User: What stands out at this site on the helix-turn-helix domain of an InsJ-like IS150 insertion element protein from a Candidatus Woesearchaeota archaeon?

Reply: A loop phenylalanine, with a second one beside it and a charged helix nearby. All the structures and binding outcomes here are computed, and none is measured.

User: The target is MPIIQTEADRLISLVDTKGKISAGEAAKILGISPRQVEEWADFLEHHGIINLKLNFFNLKLISKKGQA

The starting minibinder, our first parent, is SAREAFKAALRASAKVRRLNAADGASLRDPELIAAMVSEFIRRVEAAGGRISDEDRREIREFMFGDEDDLSDDEKEFGREFLRLLDEELRRRAQ

In silico complex, binder last:
Amino acid sequence: MPIIQTEADRLISLVDTKGKISAGEAAKILGISPRQVEEWADFLEHHGIINLKLNFFNLKLISKKGQA
Amino acid sequence: SAREAFKAALRASAKVRRLNAADGASLRDPELIAAMVSEFIRRVEAAGGRISDEDRREIREFMFGDEDDLSDDEKEFGREFLRLLDEELRRRAQ
């Protein structure tokens, strides 16, 4: 598996496990930079894989698999 | 379109704020906030847009829509950003 695909897969799995997680918390758990999480979040939302909830100060990644 | 450029500029400004805060940077410096306001305006105007009253309401909602989730520092940043935005728009109208 490509290393880049592995990071994205880990983020998707984390989001799906948590249901909703902040970008900052995801960065800490995965051990990748906040900038990388922001970039993956934009990519995954664009492709319909996750939803985002964002305001000026906070970015949250939201699972599409369920609300629980 | 000018509408899309506005949204992109706003999201870009927000991303800069979020990433600098994640690095532990202090964002209370009025000169830094003023520079962010100037860059935001520059991006909107470069795309041929203007910042209307409705756009200002949208910025406020993007900053304060979840106000109970905001820290005191975040509230202060948002208030200062909007204050400086209004000042700069007035200055440019002269």
């Amino acid at each position: 598996m490509p290393i880049i695909q592995t990071e994205a897969d880990r983020l998707i799995s984390l989001v799906d496990t948590k249901g909703k997680i902040s970008a900052g918390e995801a960065a800490k758990i995965l051990g990748i930079s906040p900038r990388q999480v922001e970039e993956w979040a934009d990519f995954l939302e664009h492709h319909g894989i996750i939803n985002l909830k964002l305001n000026f100060f906070n970015l949250k990644l939201i699972s599409k698999k369920g609300q629980a | 379109s000018a509408r899309e450029a506005f949204k992109a500029a706003l999201r870009a400004s927000a991303k800069v704020r979020r990433l600098n805060a994640a690095d532990g940077a202090s964002l209370r410096d009025p000169e830094l906030i003023a520079a962010m306001v100037s860059e935001f305006i520059r991006r909107v105007e470069a795309a041929g847009g203007r910042i209307s009253d409705e756009d200002r309401r949208e910025i406020r909602e993007f900053m304060f829509g979840d106000e109970d989730d905001l820290s005191d520092d975040e509230k202060e940043f948002g208030r200062e950003f909007l204050r400086l935005l209004d000042e700069e728009l007035r200055r440019r109208a002269q």

Binder Ala14, in helix 1, rests against that phenylalanine, target Phe56, while Glu74, in helix 4, meets target Phe57. My colleague expects poorer binding from Ala14 to Gln with Glu74 to Lys. Is that so?

Reply: Yes, predicted binding is far poorer, and no reliable pose emerges. Glutamine may crowd Phe56, though the charge reversal could also matter.

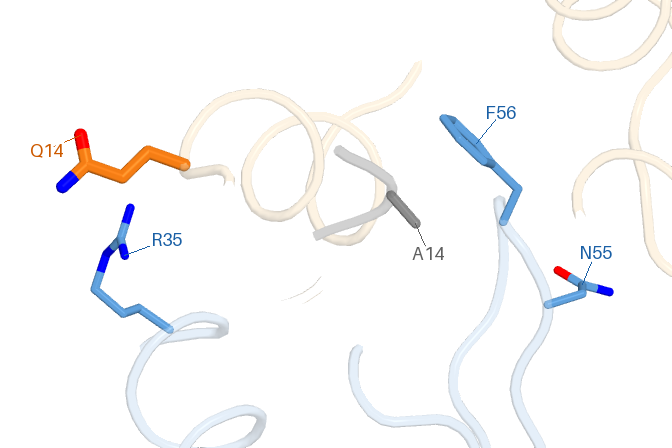
Ala14 to Gln overlaid on the parent's pose near target Arg35, Asn55 and Phe56, with the old side chain gray, the new orange and target residues blue. Here and below, any dashes link polar atoms that lie close in one sampled model; the description keeps to bonds found in a majority of the models.

User: Binder Arg17, in helix 1, contacts both target phenylalanines, and Phe81, in helix 4, grazes Phe56. Do Arg17 to Gln and Phe81 to Val weaken the interaction?

Reply: Yes, greatly, in the prediction. The design has no dependable pose, perhaps because both mutations remove greasy surface around the rings.

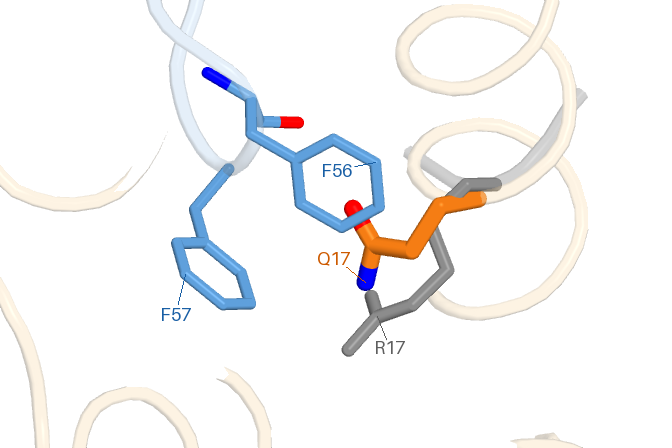
Arg17 to Gln beside target Phe56 and Phe57.

User: Binder Phe62, in helix 3, lies against target Leu54, Asn55 and Phe56, and hydrogen-bonds to Phe56 backbone to backbone. Do Arg17 to Val and Phe62 to Met push affinity up or down?

Reply: Predicted affinity goes far up, and this design becomes the parent. Both positions keep their contacts. Binder Arg18 and Phe81 now press on Phe56, and Leu27 on Phe57, while Ser13 and Phe77 ease off Phe56. Compact valine and flexible methionine may seat the rings better, but their effects cannot be separated.

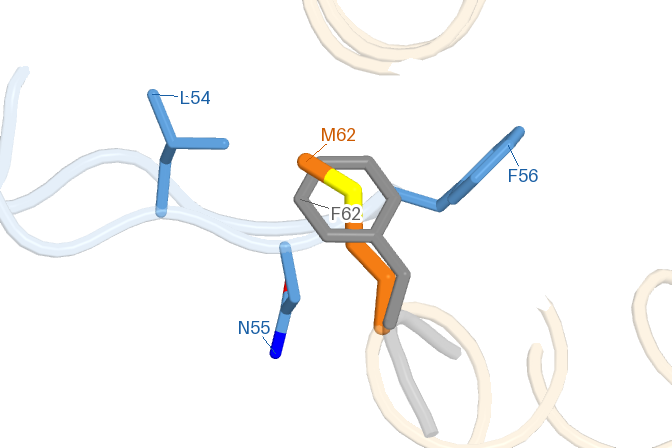
Phe62 to Met beside target Leu54, Asn55 and Phe56.

User: Binder Ala22, in helix 1, touches target Pro34, and Ala93, in the tail, has no lasting contact. After Ala22 to Tyr and Ala93 to Gly, how well does it bind?

Reply: Probably better than before, by prediction, and both mutations carry into the new parent. Tyrosine keeps Pro34 and adds packing and a hydrogen bond with target Glu38. Gly93 stays clear of the target, so tyrosine is the likelier contributor.

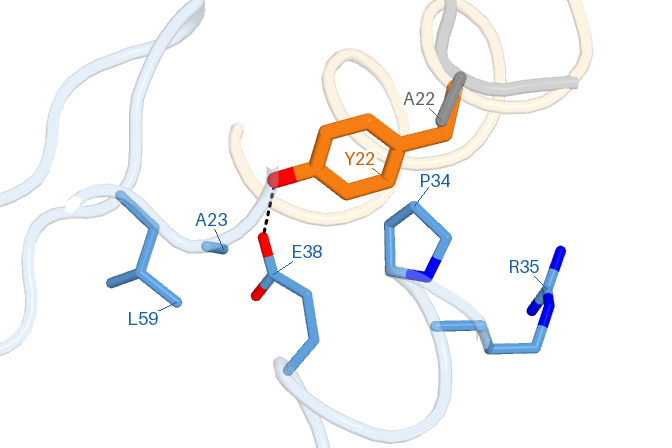
Ala22 to Tyr near target Pro34, Arg35 and Glu38.

User: Neither binder Glu31, in helix 2, nor Asp69, in a loop, steadily touches the target. Is my colleague right that Glu31 to Ala with Asp69 to Glu binds more poorly?

Reply: Yes, the design is predicted to be weaker, so the parent stays. Ala31 remains out of contact and Glu69 just brushes target Lys60, which leaves the decline unexplained.

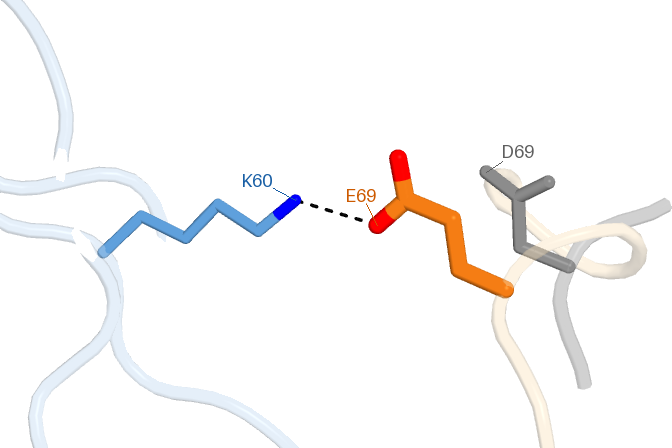
Asp69 to Glu near target Lys60.

User: Binder Leu19, in helix 1, leans on target Arg35 and Glu38, and Glu74 still meets Phe57. Do Leu19 to Val and Glu74 to Leu loosen the complex?

Reply: Yes, the modelled interaction is much weaker. Leu74 keeps Phe57, but Val19 reaches only Arg35, and binder Asp23 loses its salt bridge to that arginine. Valine may be too short here.

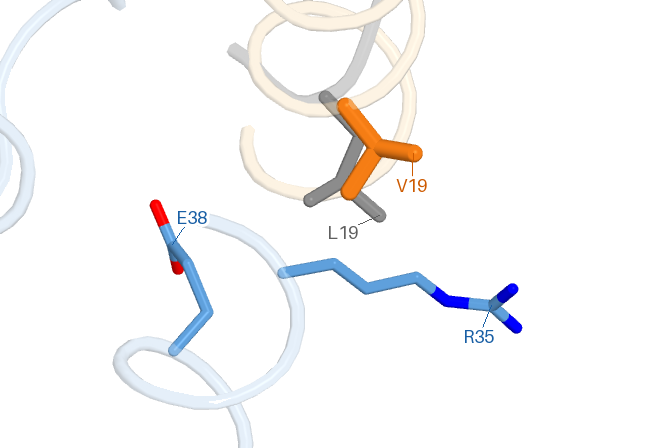
Leu19 to Val beside target Arg35 and Glu38.

User: Binder Lys15, in helix 1, lies along target Glu38 and forms a salt bridge with Asp42, while Ala14 sits against Phe56. Which way do Ala14 to Gly and Lys15 to Trp move affinity?

Reply: Steeply down, as computed, with no trustworthy pose. Glycine removes a methyl group and tends to loosen helices, and tryptophan cannot pair with an acid. Either could be responsible.

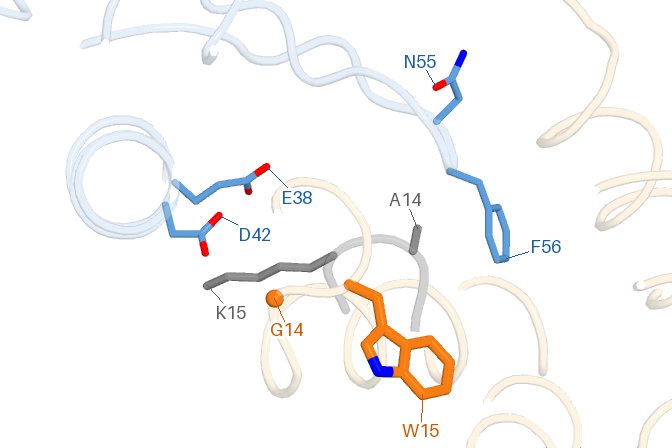
Lys15 to Trp and Ala14 to Gly overlaid on the parent's pose near target Glu38, Asp42, Asn55 and Phe56.

User: Binder Val17 and, in helix 3, Met63 each contact both target phenylalanines. How does it fare with Val17 to Leu and Met63 to Tyr?

Reply: It is expected to bind far less well, and its placement is uncertain. Both side chains grow, possibly filling space the target's rings need.

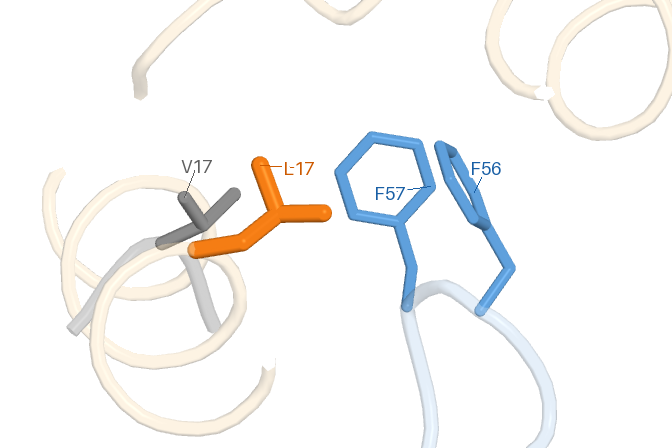
Val17 to Leu beside target Phe56 and Phe57.

User: Binder Arg18, in helix 1, pairs with target Glu38, hydrogen-bonds to Asn55's backbone and lies along Phe56 through Leu59. Leu19 meets Arg35 and Glu38. Is my colleague right to expect poorer binding from Arg18 to Met with Leu19 to Pro?

Reply: Yes, predicted binding falls sharply, without a credible pose. Methionine cannot replace arginine's polar bonds, and proline probably disrupts the helix.

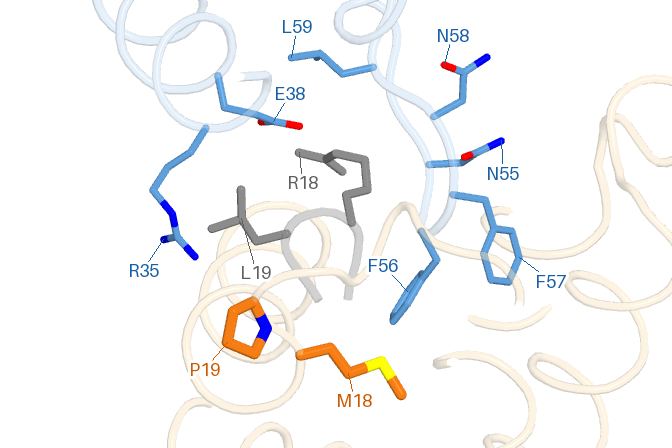
Arg18 to Met and Leu19 to Pro overlaid on the parent's pose near target Arg35, Glu38, Asn55, Phe56 and Phe57.

User: Binder Tyr22 engages target Pro34 and Glu38, and its neighbor Asp23 pairs with Arg35. Do Tyr22 to Arg and Asp23 to Asn weaken the interaction?

Reply: Yes, severely, in a prediction that settles on no convincing pose. Removing an acid and adding a base near Arg35 may cause repulsion, and the ring against Pro34 is gone.

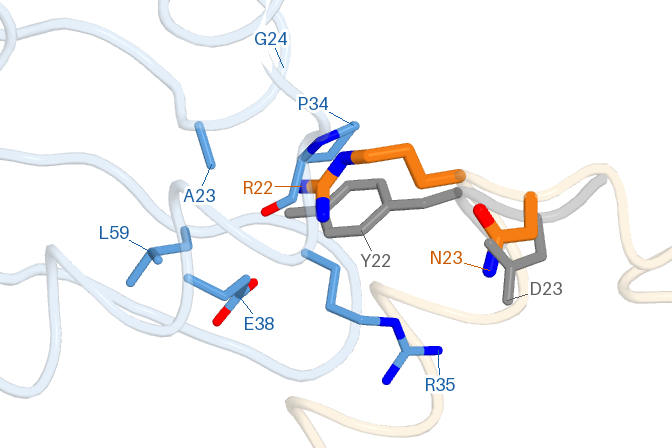
Tyr22 to Arg and Asp23 to Asn overlaid on the parent's pose near target Pro34, Arg35 and Glu38.

User: Binder Ser13, in helix 1, skims target Phe56, and Gly78, in helix 4, skims Phe57. Do Ser13 to Ile and Gly78 to Gln raise or lower affinity?

Reply: They lower predicted affinity a long way. Ile13 still only skims, while Gln78 presses on Phe57. Binder Arg11 loses target Glu45, and Leu19 and Met62 each lose a contact, suggesting that the added bulk shifts the binder.

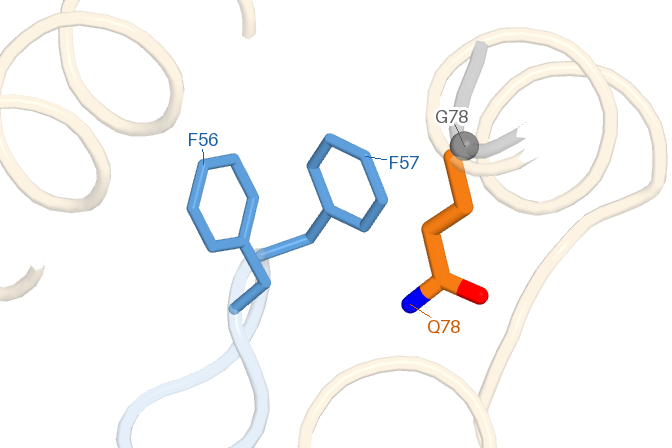
Gly78 to Gln near target Phe56 and Phe57, with the parent overlaid on the new pose.

User: In helix 4, binder Glu74 meets target Phe57, and Phe81 now meets Phe56. How well does it bind after Glu74 to Tyr and Phe81 to His?

Reply: Much less well, according to the prediction. Tyr74 keeps Phe57, but His81 hardly reaches Phe56, and binder Leu27 and Met63 lose Phe57. The greasy lining around both rings seems to loosen.

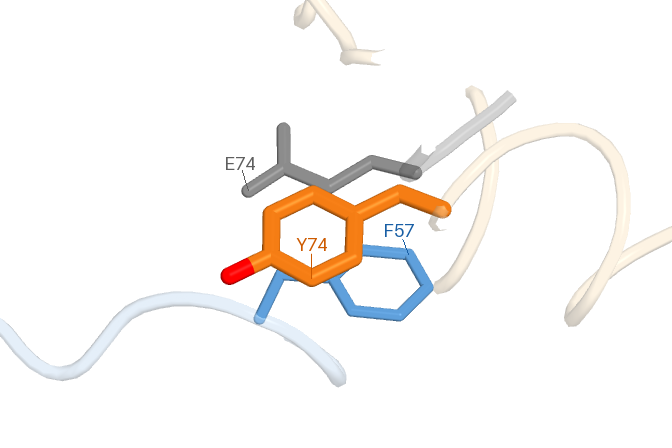
Glu74 to Tyr beside target Phe57.

User: Binder Leu19 touches target Arg35 and Glu38, and Met62 runs along Leu54 to Phe56. My colleague thinks Leu19 to Phe with Met62 to Tyr binds more poorly. Do you agree?

Reply: Yes, modelled binding is far poorer. Both rings keep the old contacts, but binder Arg18 loses Phe56 and its bond to Asn55, and Val17 loses Phe57. The extra bulk may displace helix 1.

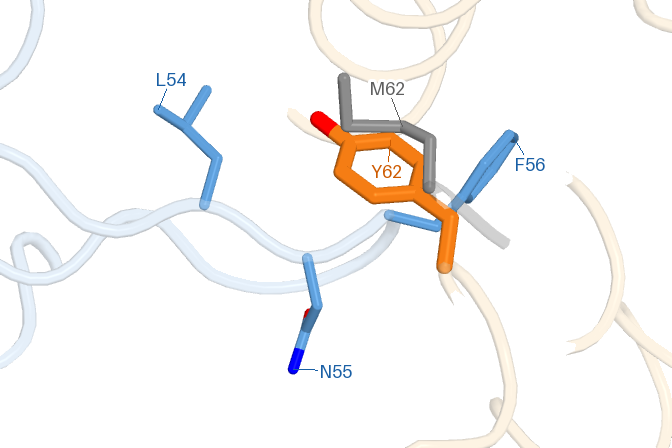
Met62 to Tyr beside target Leu54, Asn55 and Phe56.

User: With binder Leu19 on target Arg35 and Glu38, and Glu74 on Phe57, do Leu19 to Gln and Glu74 to Asn weaken binding?

Reply: Yes, the predicted loss is large. Asn74 keeps Phe57, but Gln19 leaves Glu38 and only grazes Arg35. Leucine's shape and greasiness may both suit the carbon stems of those charged side chains.

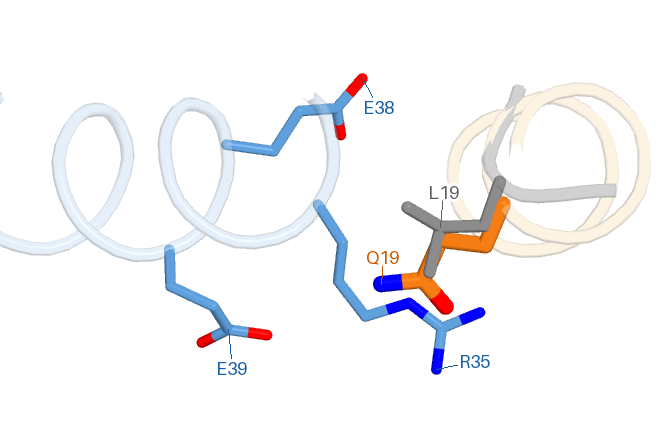
Leu19 to Gln near target Arg35, Glu38 and Glu39.

User: Binder Arg11, in helix 1, pairs with target Asp42 and Glu45 and touches Leu54, while Val17 meets both phenylalanines. Do Arg11 to Val and Val17 to Ile send affinity up or down?

Reply: Far down, as predicted. Ile17 keeps both rings and Val11 keeps Leu54, but the salt bridges vanish, which is the likeliest cause.

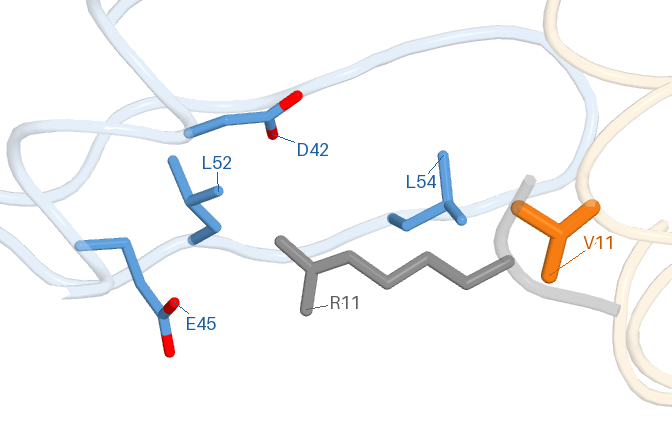
Arg11 to Val near target Asp42, Glu45 and Leu54.

User: Binder Leu27, in a loop, touches target Phe57, and Met62 lines Leu54 to Phe56. What is binding like after Leu27 to Ala and Met62 to Phe?

Reply: It is computed to be much weaker. Ala27 loses Phe57. Phe62 keeps methionine's contacts, yet binder Arg11 loses its salt bridges and Arg18 its bond to Asn55. A ring here may nudge helix 1, though the paired mutation leaves that uncertain.

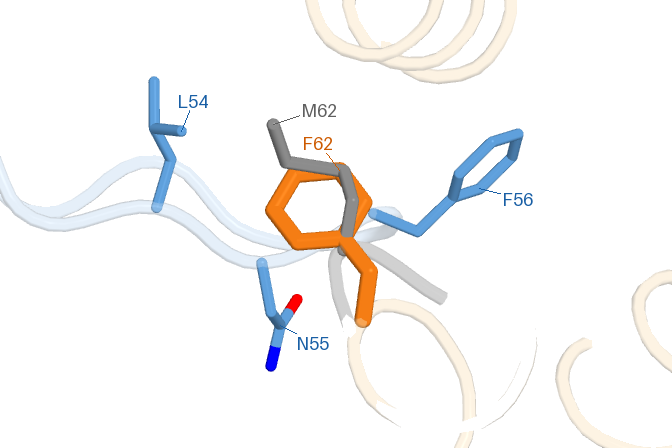
Met62 to Phe beside target Leu54, Asn55 and Phe56.

User: Which design comes out best, and what does this target want?

Reply: The one carrying Arg17 to Val, Phe62 to Met, Ala22 to Tyr and Ala93 to Gly, predicted to bind far better than the start, with a confidently modelled interface: SAREAFKAALRASAKVVRLNAYDGASLRDPELIAAMVSEFIRRVEAAGGRISDEDRREIREMMFGDEDDLSDDEKEFGREFLRLLDEELRRRGQ

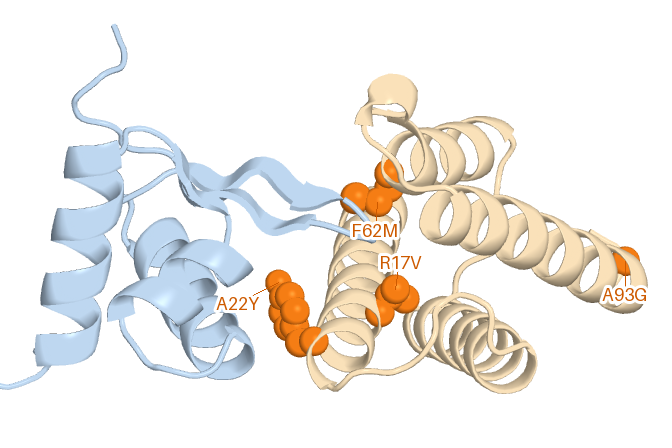
The final complex, with the target pale blue, the binder pale orange and the changed side chains as orange spheres.

The predictions favor a snug, mostly greasy pocket for target Phe56 and Phe57: small Ala14 and Val17, flexible Met62 and Met63, and Leu27 and Phe81 around them, with binder residue 62 bonding to Phe56's backbone.

Along the target's helix, they favor matched charges: binder Arg11, Lys15 and Arg18 against Glu38, Asp42 and Glu45, and binder Asp23 against Arg35. Leu19 supplies medium-sized hydrophobic packing, and Tyr22 a ring for Pro34 and a hydrogen bond for Glu38.

They disfavor crowding or stripping the pocket, removing salt bridges, and putting glycine or proline in helix 1. Because every design pairs two mutations, each single-position preference remains an inference.